Side-chain replacements in a minibinder against a bacterial anti-sigma factor antagonist

The target was a bacterial anti-sigma factor antagonist, possibly a single domain of the full protein. Its site was a mostly helical surface, with hydrophobic side chains bordered by charged ones.

Target sequence: MANLKLSFAVEGQRLIVRPEGLINVLVRDDFYDQVIQQISTSGINNLVIDLSKVSGLDSSALGAIFSLYKHLLQDEGSLCLLQPSASVADLIRITHLEKVIPVKENLAELPELESSL

Starting binder, 74 residues: MSSDELSEIFERMLDYGIEKWKEDPDVDFEDALREFAKENGLELDPSILFLMDVARPMLEVLVELEEEEEEEEN

This is the structural model for those sequences.
């Protein structure tokens, strides 16, 4: 049985998810469901997916990422991809994914979110 | 096929899907992308199938963004 390694952190008004290893069809639904659950329980709709420990994505994983994007967009939230590995970055380039979802090298490149009082 | 060639094909897939959506907002993107491959003599090998599998959900997002932009302008 394939196992998904995910960790979550809250940094300001952002939810950071840090998957590890290969995200493919075997774990894609679990990935999507856990992220949706964390968005719901935290009430934070500004998501960052840290790709620095992701070794690969297949088309189904990219589809799940697009589904997360659509979900967040409907709630006026946001999605950003962070620190893709070289192989994942090449995939992002081939698919022109940056035209839809911002890709950044570090958290400091993310636009600051306004704090609420 | 090189990554530059795949990137060009993918961009053309997106353009094709958007144009078909403008003709018929109920278009099935899987059908449209299979038609694109046929019209361009592309065999459905693993690389082309991968591109189609990514293009389909990406087109669904892109048309939603296009619809929102049009509503804001009107």
């Amino acid at each position: 049985m394939a196992n998904l390694k995910l960790s979550f952190a809250v940094e300001g008004q952002r939810l950071i998810v840090r998957p590890e290893g290969l995200i493919n069809v075997l774990v894609r639904d679990d990935f999507y469901d856990q992220v949706i659950q964390q968005i719901s329980t935290s009430g934070i709709n500004n998501l960052v997916i840290d790709l620095s420990k992701v070794s690969g994505l297949d088309s189904s994983a990219l589809g799940a990422i697009f589904s997360l994007y659509k979900h967040l967009l409907q709630d006026e939230g946001s999605l950003c991809l962070l620190q893709p590995s070289a192989s994942v970055a090449d995939l992002i380039r081939i698919t022109h994914l940056e035209k839809v979802i911002p890709v950044k090298e570090n958290l400091a490149e993310l636009p600051e979110l306004e704090s609420s009082l | 096929m090189s990554s530059d060639e795949l990137s060009e094909i993918f961009e053309r897939m997106l353009d094709y899907g958007i144009e078909k959506w403008k003709e018929d907002p109920d278009v099935d993107f899987e059908d449209a992308l299979r038609e694109f491959a046929k019209e361009n003599g592309l065999e459905l090998d693993p690389s082309i199938l991968f591109l189609m599998d990514v293009a389909r959900p990406m087109l669904e997002v892109l048309v939603e963004l296009e619809e929102e932009e049009e509503e804001e302008e009107n």

The binder met this site with two helices. On helix 3, F50, V54, P57, M58, V61 and L62 covered a patch that included target F66, L91, T95 and V100, while binder E64 paired with target K70. On helix 1, S3, D4, S7, F10 and E11 lay along the target stretch from R93 to K99.

Each trial made one replacement in the parent sequence, meaning the best design up to that point. All structures and binding effects described here were computed, and none was measured.

Trial 1. L51I underperformed the parent sequence in silico and was dropped. Both leucine and isoleucine only grazed target I94, but packing was lost further along helix 3: binder P57, M58 and V61 came away from target F66, V100 and Y69, respectively. Isoleucine branches next to the backbone, at its beta carbon, and this may have altered how the helix sat.

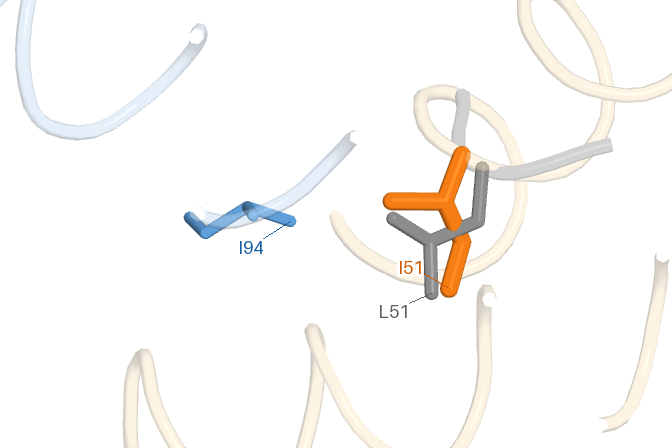
L51I beside target I94, with the old side chain in gray, the new one in orange and the target residue in blue. In every panel, a dashed line is a polar contact in that particular model; the text goes by what most predictions agree on, which may be fewer bonds.

Trial 2. E60Q left the modelled interaction about as strong as before, and the parent sequence stayed. The glutamate on helix 3 had been at the edge of contact with target K70, and glutamine found no steady partner. A charge so loosely engaged probably contributed little.

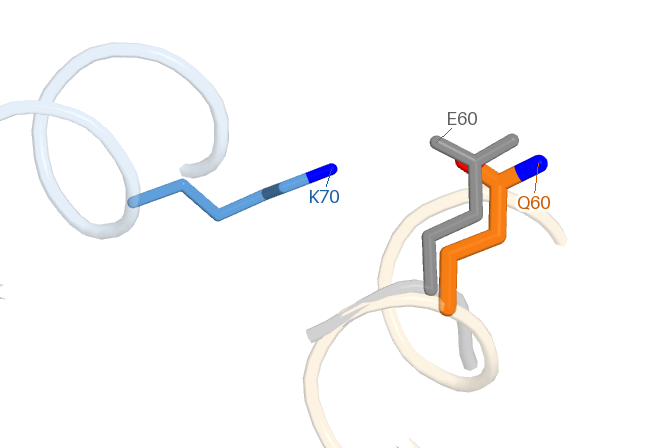
E60Q on the binder, shown with target K70.

Trial 3. With M58I, the modelled interaction got much weaker, so methionine was retained. From helix 3, it had rested against target F66 and V100. Isoleucine reached only F66, and binder P57 lost its own contact with that ring. A beta-branched side chain may have fitted poorly where flexible methionine could adapt.

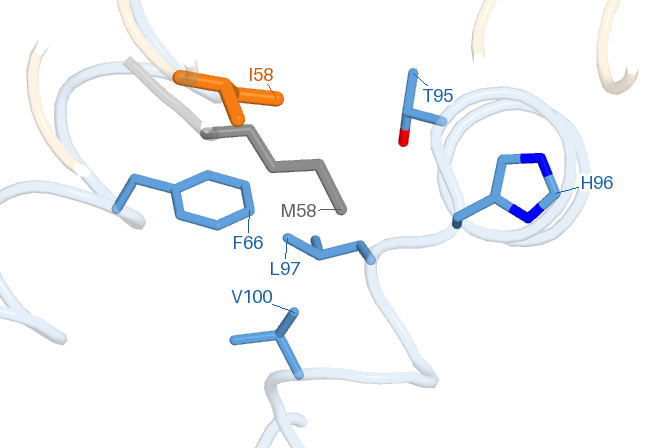
M58I among target F66, T95, H96, L97 and V100.

Trial 4. E11G performed on a par with the parent sequence in silico and was not kept. The helix 1 glutamate had lain against target H96 and formed a salt bridge with target K99, whereas glycine merely brushed H96. The bridge appeared dispensable, as ion pairs exposed to water often are.

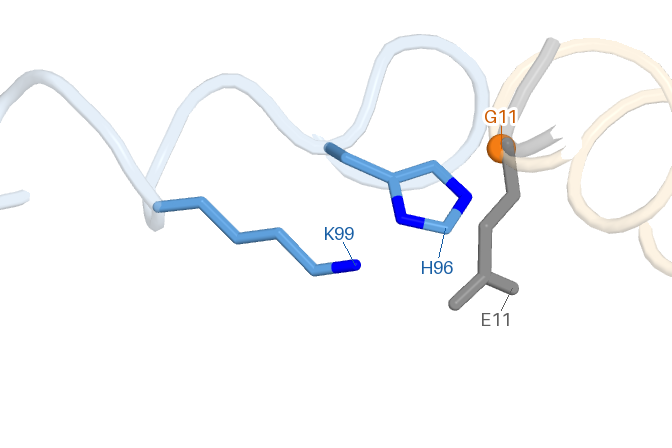
E11G near target H96 and K99.

Trial 5. L62I made no appreciable difference to the modelled interaction, and leucine stayed. Either isomer at this helix 3 position packed against target V100, although binder P57 lost contact with target G63 after the replacement. The position seemed to accept both hydrophobic shapes.

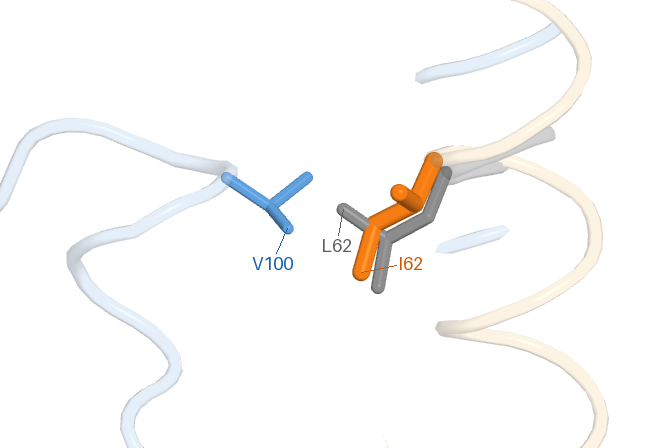
Binder replacement L62I beside target V100.

Trial 6. S7R neither outperformed nor underperformed in silico and was set aside. Serine on helix 1 had touched target I94 and hydrogen-bonded to target H96. Arginine preserved the backbone hydrogen bond to H96, lay against target R93 and H96, and bonded to the R93 backbone. Binder L6 gained contact with target I94, while binder V61 left target K70. Bringing a positive charge close to R93 may have offset the gains.

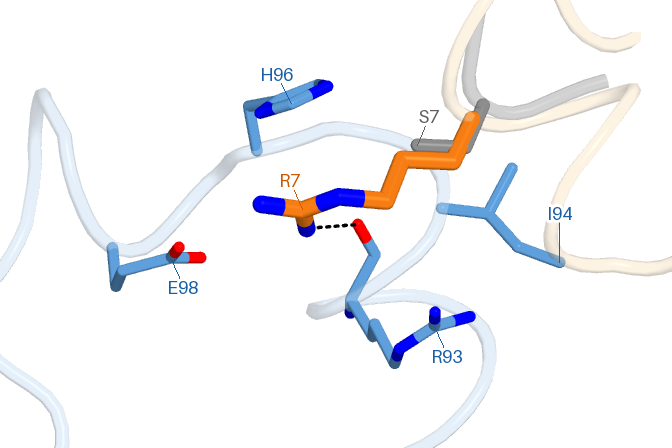
S7R with target R93, I94, H96 and E98.

Trial 7. F10M outperformed the parent sequence in silico and was carried forward. Phenylalanine on helix 1 had packed against target T95, and methionine extended that contact to target H96. On helix 3, binder V61 exchanged target F66 for V100, and binder P57 lost target G63. A slender, flexible side chain plausibly followed this part of the surface better than a rigid ring.

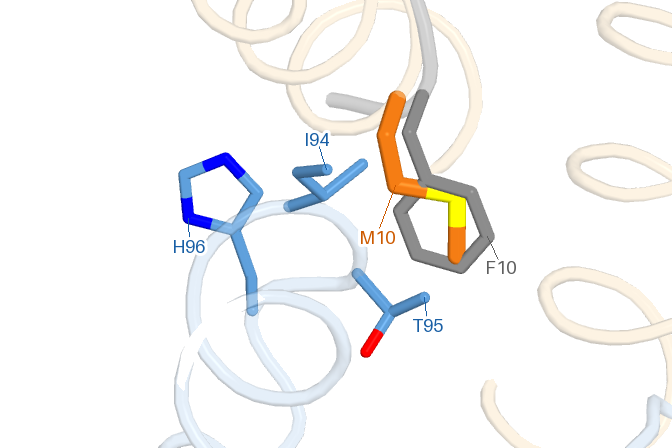
F10M next to target I94, T95 and H96.

Trial 8. S7M underperformed the new parent sequence by a wide margin in silico and was discarded. Serine had supplied hydrogen bonds to target H96 and contact with target I94. The methionine variant could not be placed reliably on the target, so its contacts offered no explanation. Since bulky arginine had been tolerated, the loss of a polar side chain was a likelier cause than size alone.

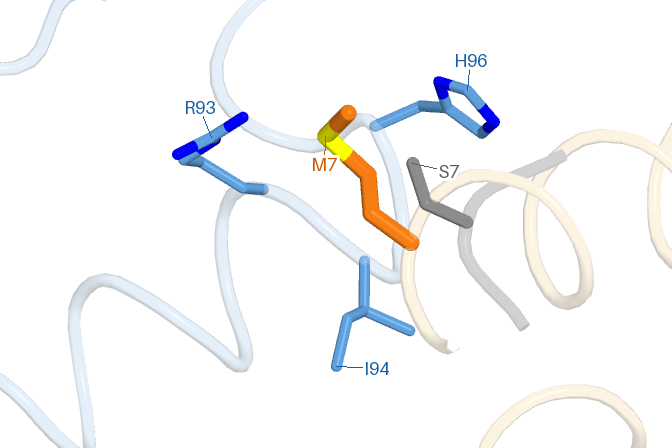
S7M with target R93, I94 and H96.

Trial 9. After L65A, the modelled interaction was essentially unchanged, and the replacement was not adopted. Leucine on helix 3 had only skimmed target L73, and alanine made no lasting contact. Binder E60 gained a salt bridge to target K70, and binder L62 met target K99 as binder E11 lost its bridge there. Little seemed to depend on this leucine.

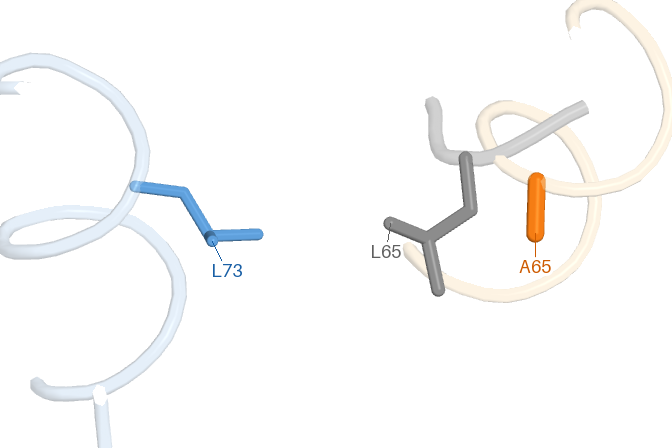
L65A opposite target L73.

Trial 10. M58L roughly matched the parent sequence in silico, so methionine remained. Leucine preserved the packing against both target F66 and V100. Binder L14 picked up target K99, while binder S7 lost target I94 and binder E11 lost its salt bridge. Leucine and isoleucine are the same size, so their different outcomes suggested that the position of the branch mattered.

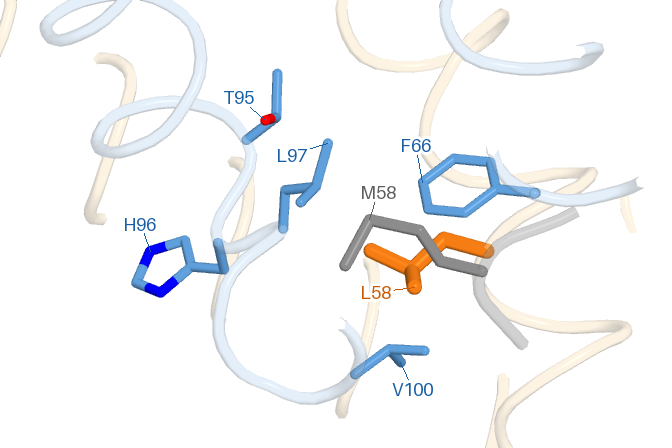
M58L among target F66, T95, H96, L97 and V100.

Trial 11. M58V made the modelled interaction far weaker and was rejected. Like isoleucine, valine held on to target F66 but fell short of target V100. Binder S7 and E11 lost the same contacts as in the tolerated leucine variant, so those losses were unlikely to be the cause. The result again pointed to a poor fit for beta branching.

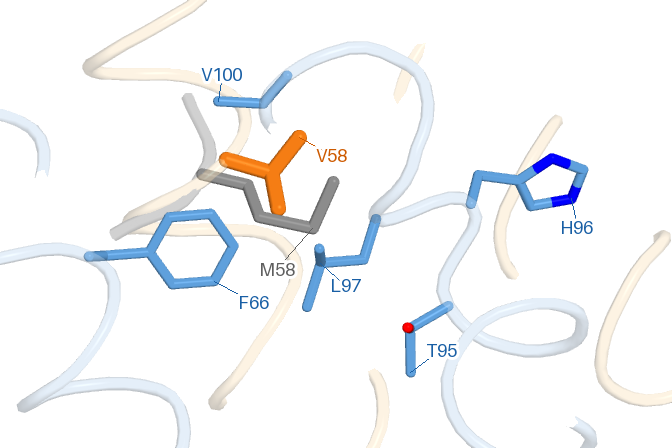
M58V with target F66, T95, H96, L97 and V100.

Trial 12. E64K came out about level with the parent sequence in silico and was not retained. Reversing this helix 3 charge reduced a salt bridge with target K70 to a marginal contact. Binder E60 took over the bridge, and binder P57 and L65 gained packing against target G63 and L73, respectively. These adjustments may have compensated for the loss.

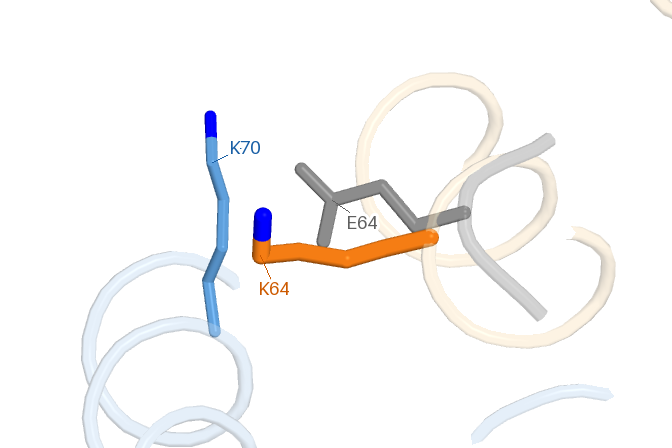
E64K beside target K70.

Trial 13. With S3R, the modelled interaction held steady, and the parent sequence stood. Serine near the start of helix 1 had hydrogen-bonded to target R93 and touched target I94. Arginine kept the I94 contact and formed a salt bridge with target D90, while binder E60 paired with target K70. Repulsion from nearby target R93 may have cancelled the benefit.

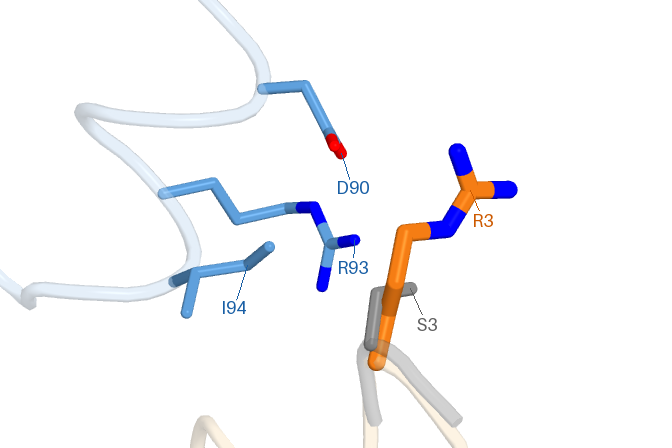
S3R near target D90, R93 and I94.

Trial 14. M58Q performed much like the parent sequence in silico and was not taken forward. Glutamine kept methionine's contacts with target F66 and V100 and added hydrogen bonds to the backbone of target T95 and H96. Binder V61 regained target F66, but binder S7 lost target I94 and the binder E11 salt bridge broke. The new bonds may only have repaid the cost of removing an amide from water.

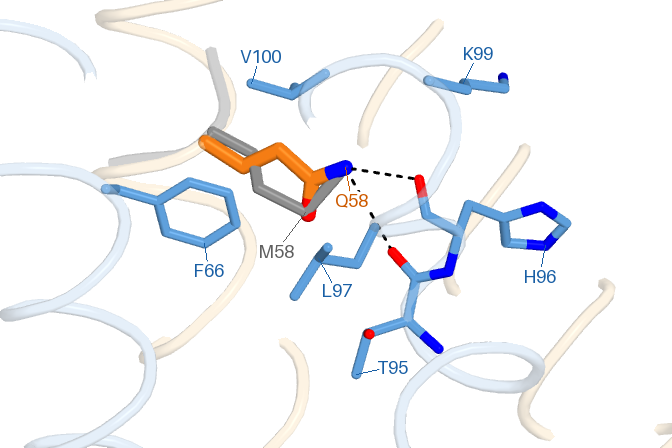
M58Q among target F66, T95, H96, L97, K99 and V100.

Trial 15. M58H made the modelled interaction stronger and joined F10M in the parent sequence. Histidine retained target F66, packed against target H96 in place of V100, and hydrogen-bonded to the backbone of target T95. Binder M10, P57 and V61 gained target I94, G63 and F66, respectively. Contacts from binder S7 to target I94 and binder V61 to target K70 disappeared, as did the binder E11 salt bridge. Glutamine had also bonded to that backbone without benefit, so the advantage perhaps came from combining the bond with a flat ring that packed well.

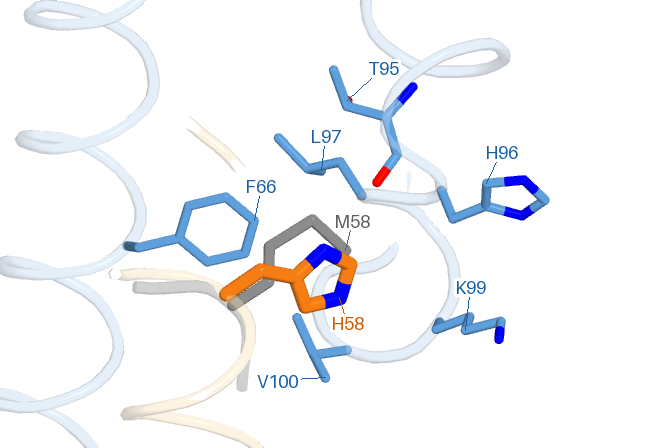
M58H among target F66, T95, H96, L97, K99 and V100.

Trial 16. E60D had little effect on the modelled interaction, and glutamate was kept. Both acids made only glancing contact with target K70. Shortening the side chain, like neutralizing it earlier, apparently disturbed nothing important.

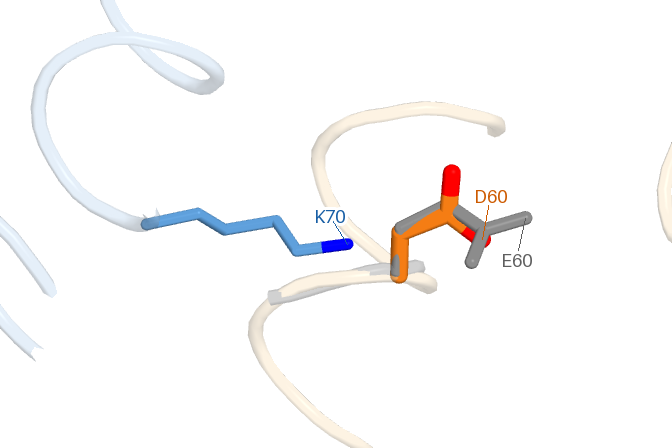
E60D on the binder, shown with target K70.

Trial 17. L14Y underperformed heavily in silico and was dropped. Leucine on helix 1 had sat at the fringe of target T95, H96 and K99. Tyrosine pressed against T95 and H96 and hydrogen-bonded to the T95 backbone. Binder H58 lost its own bond to that backbone and its contact with H96, touching target V100 instead. The larger ring seemed to compete with histidine for the same spot, displacing a more favorable arrangement.

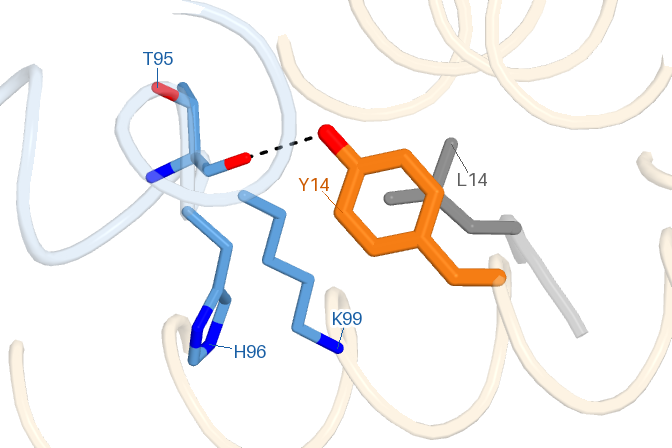
L14Y next to target T95, H96 and K99.

The best design overall was F10M+M58H, which far outperformed the starting binder in silico and had a confidently predicted interface.

Final sequence: MSSDELSEIMERMLDYGIEKWKEDPDVDFEDALREFAKENGLELDPSILFLMDVARPHLEVLVELEEEEEEEEN

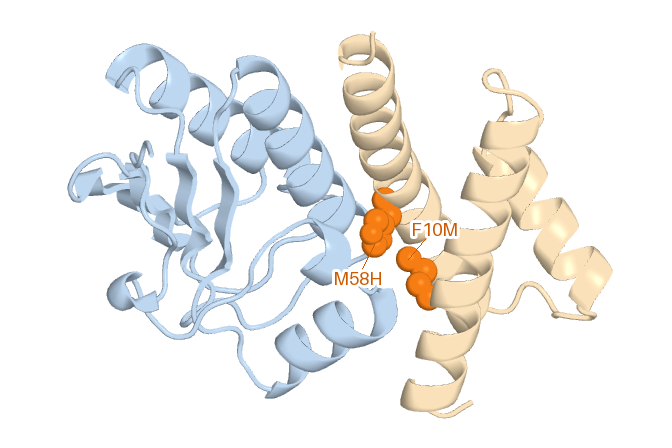
The whole final complex, with the target in pale blue, the binder in pale orange and the F10M+M58H side chains as orange spheres.

On this target, the predictions favored a hydrophobic helix face combined with a close fit around target T95 and H96. Binder F50 and V54 covered target S59, L62 and T95, while binder P57, V61 and L62 continued the strip over target G63, F66, Y69 and V100. Of these, only binder L62 was varied, so the case for the others rested on contacts alone, as it did for the salt bridge from binder D4 to target R93.

At binder position 10, the predictions preferred flexible methionine to phenylalanine. At position 58 they preferred histidine, which both packed and bonded to the target backbone, with methionine, leucine and glutamine as workable alternatives. Position 7 appeared to need a side chain capable of hydrogen bonding. Binder positions 3, 11, 60, 62, 64 and 65 tolerated the single replacements tried, and making or breaking peripheral salt bridges changed little.

The predictions disfavored beta-branched residues at binder position 58, isoleucine at 51, methionine at 7, and tyrosine at 14 alongside H58. Leucine was the preferred choice at both 14 and 51 despite hardly meeting the target, probably because it left other binder residues free to make their contacts.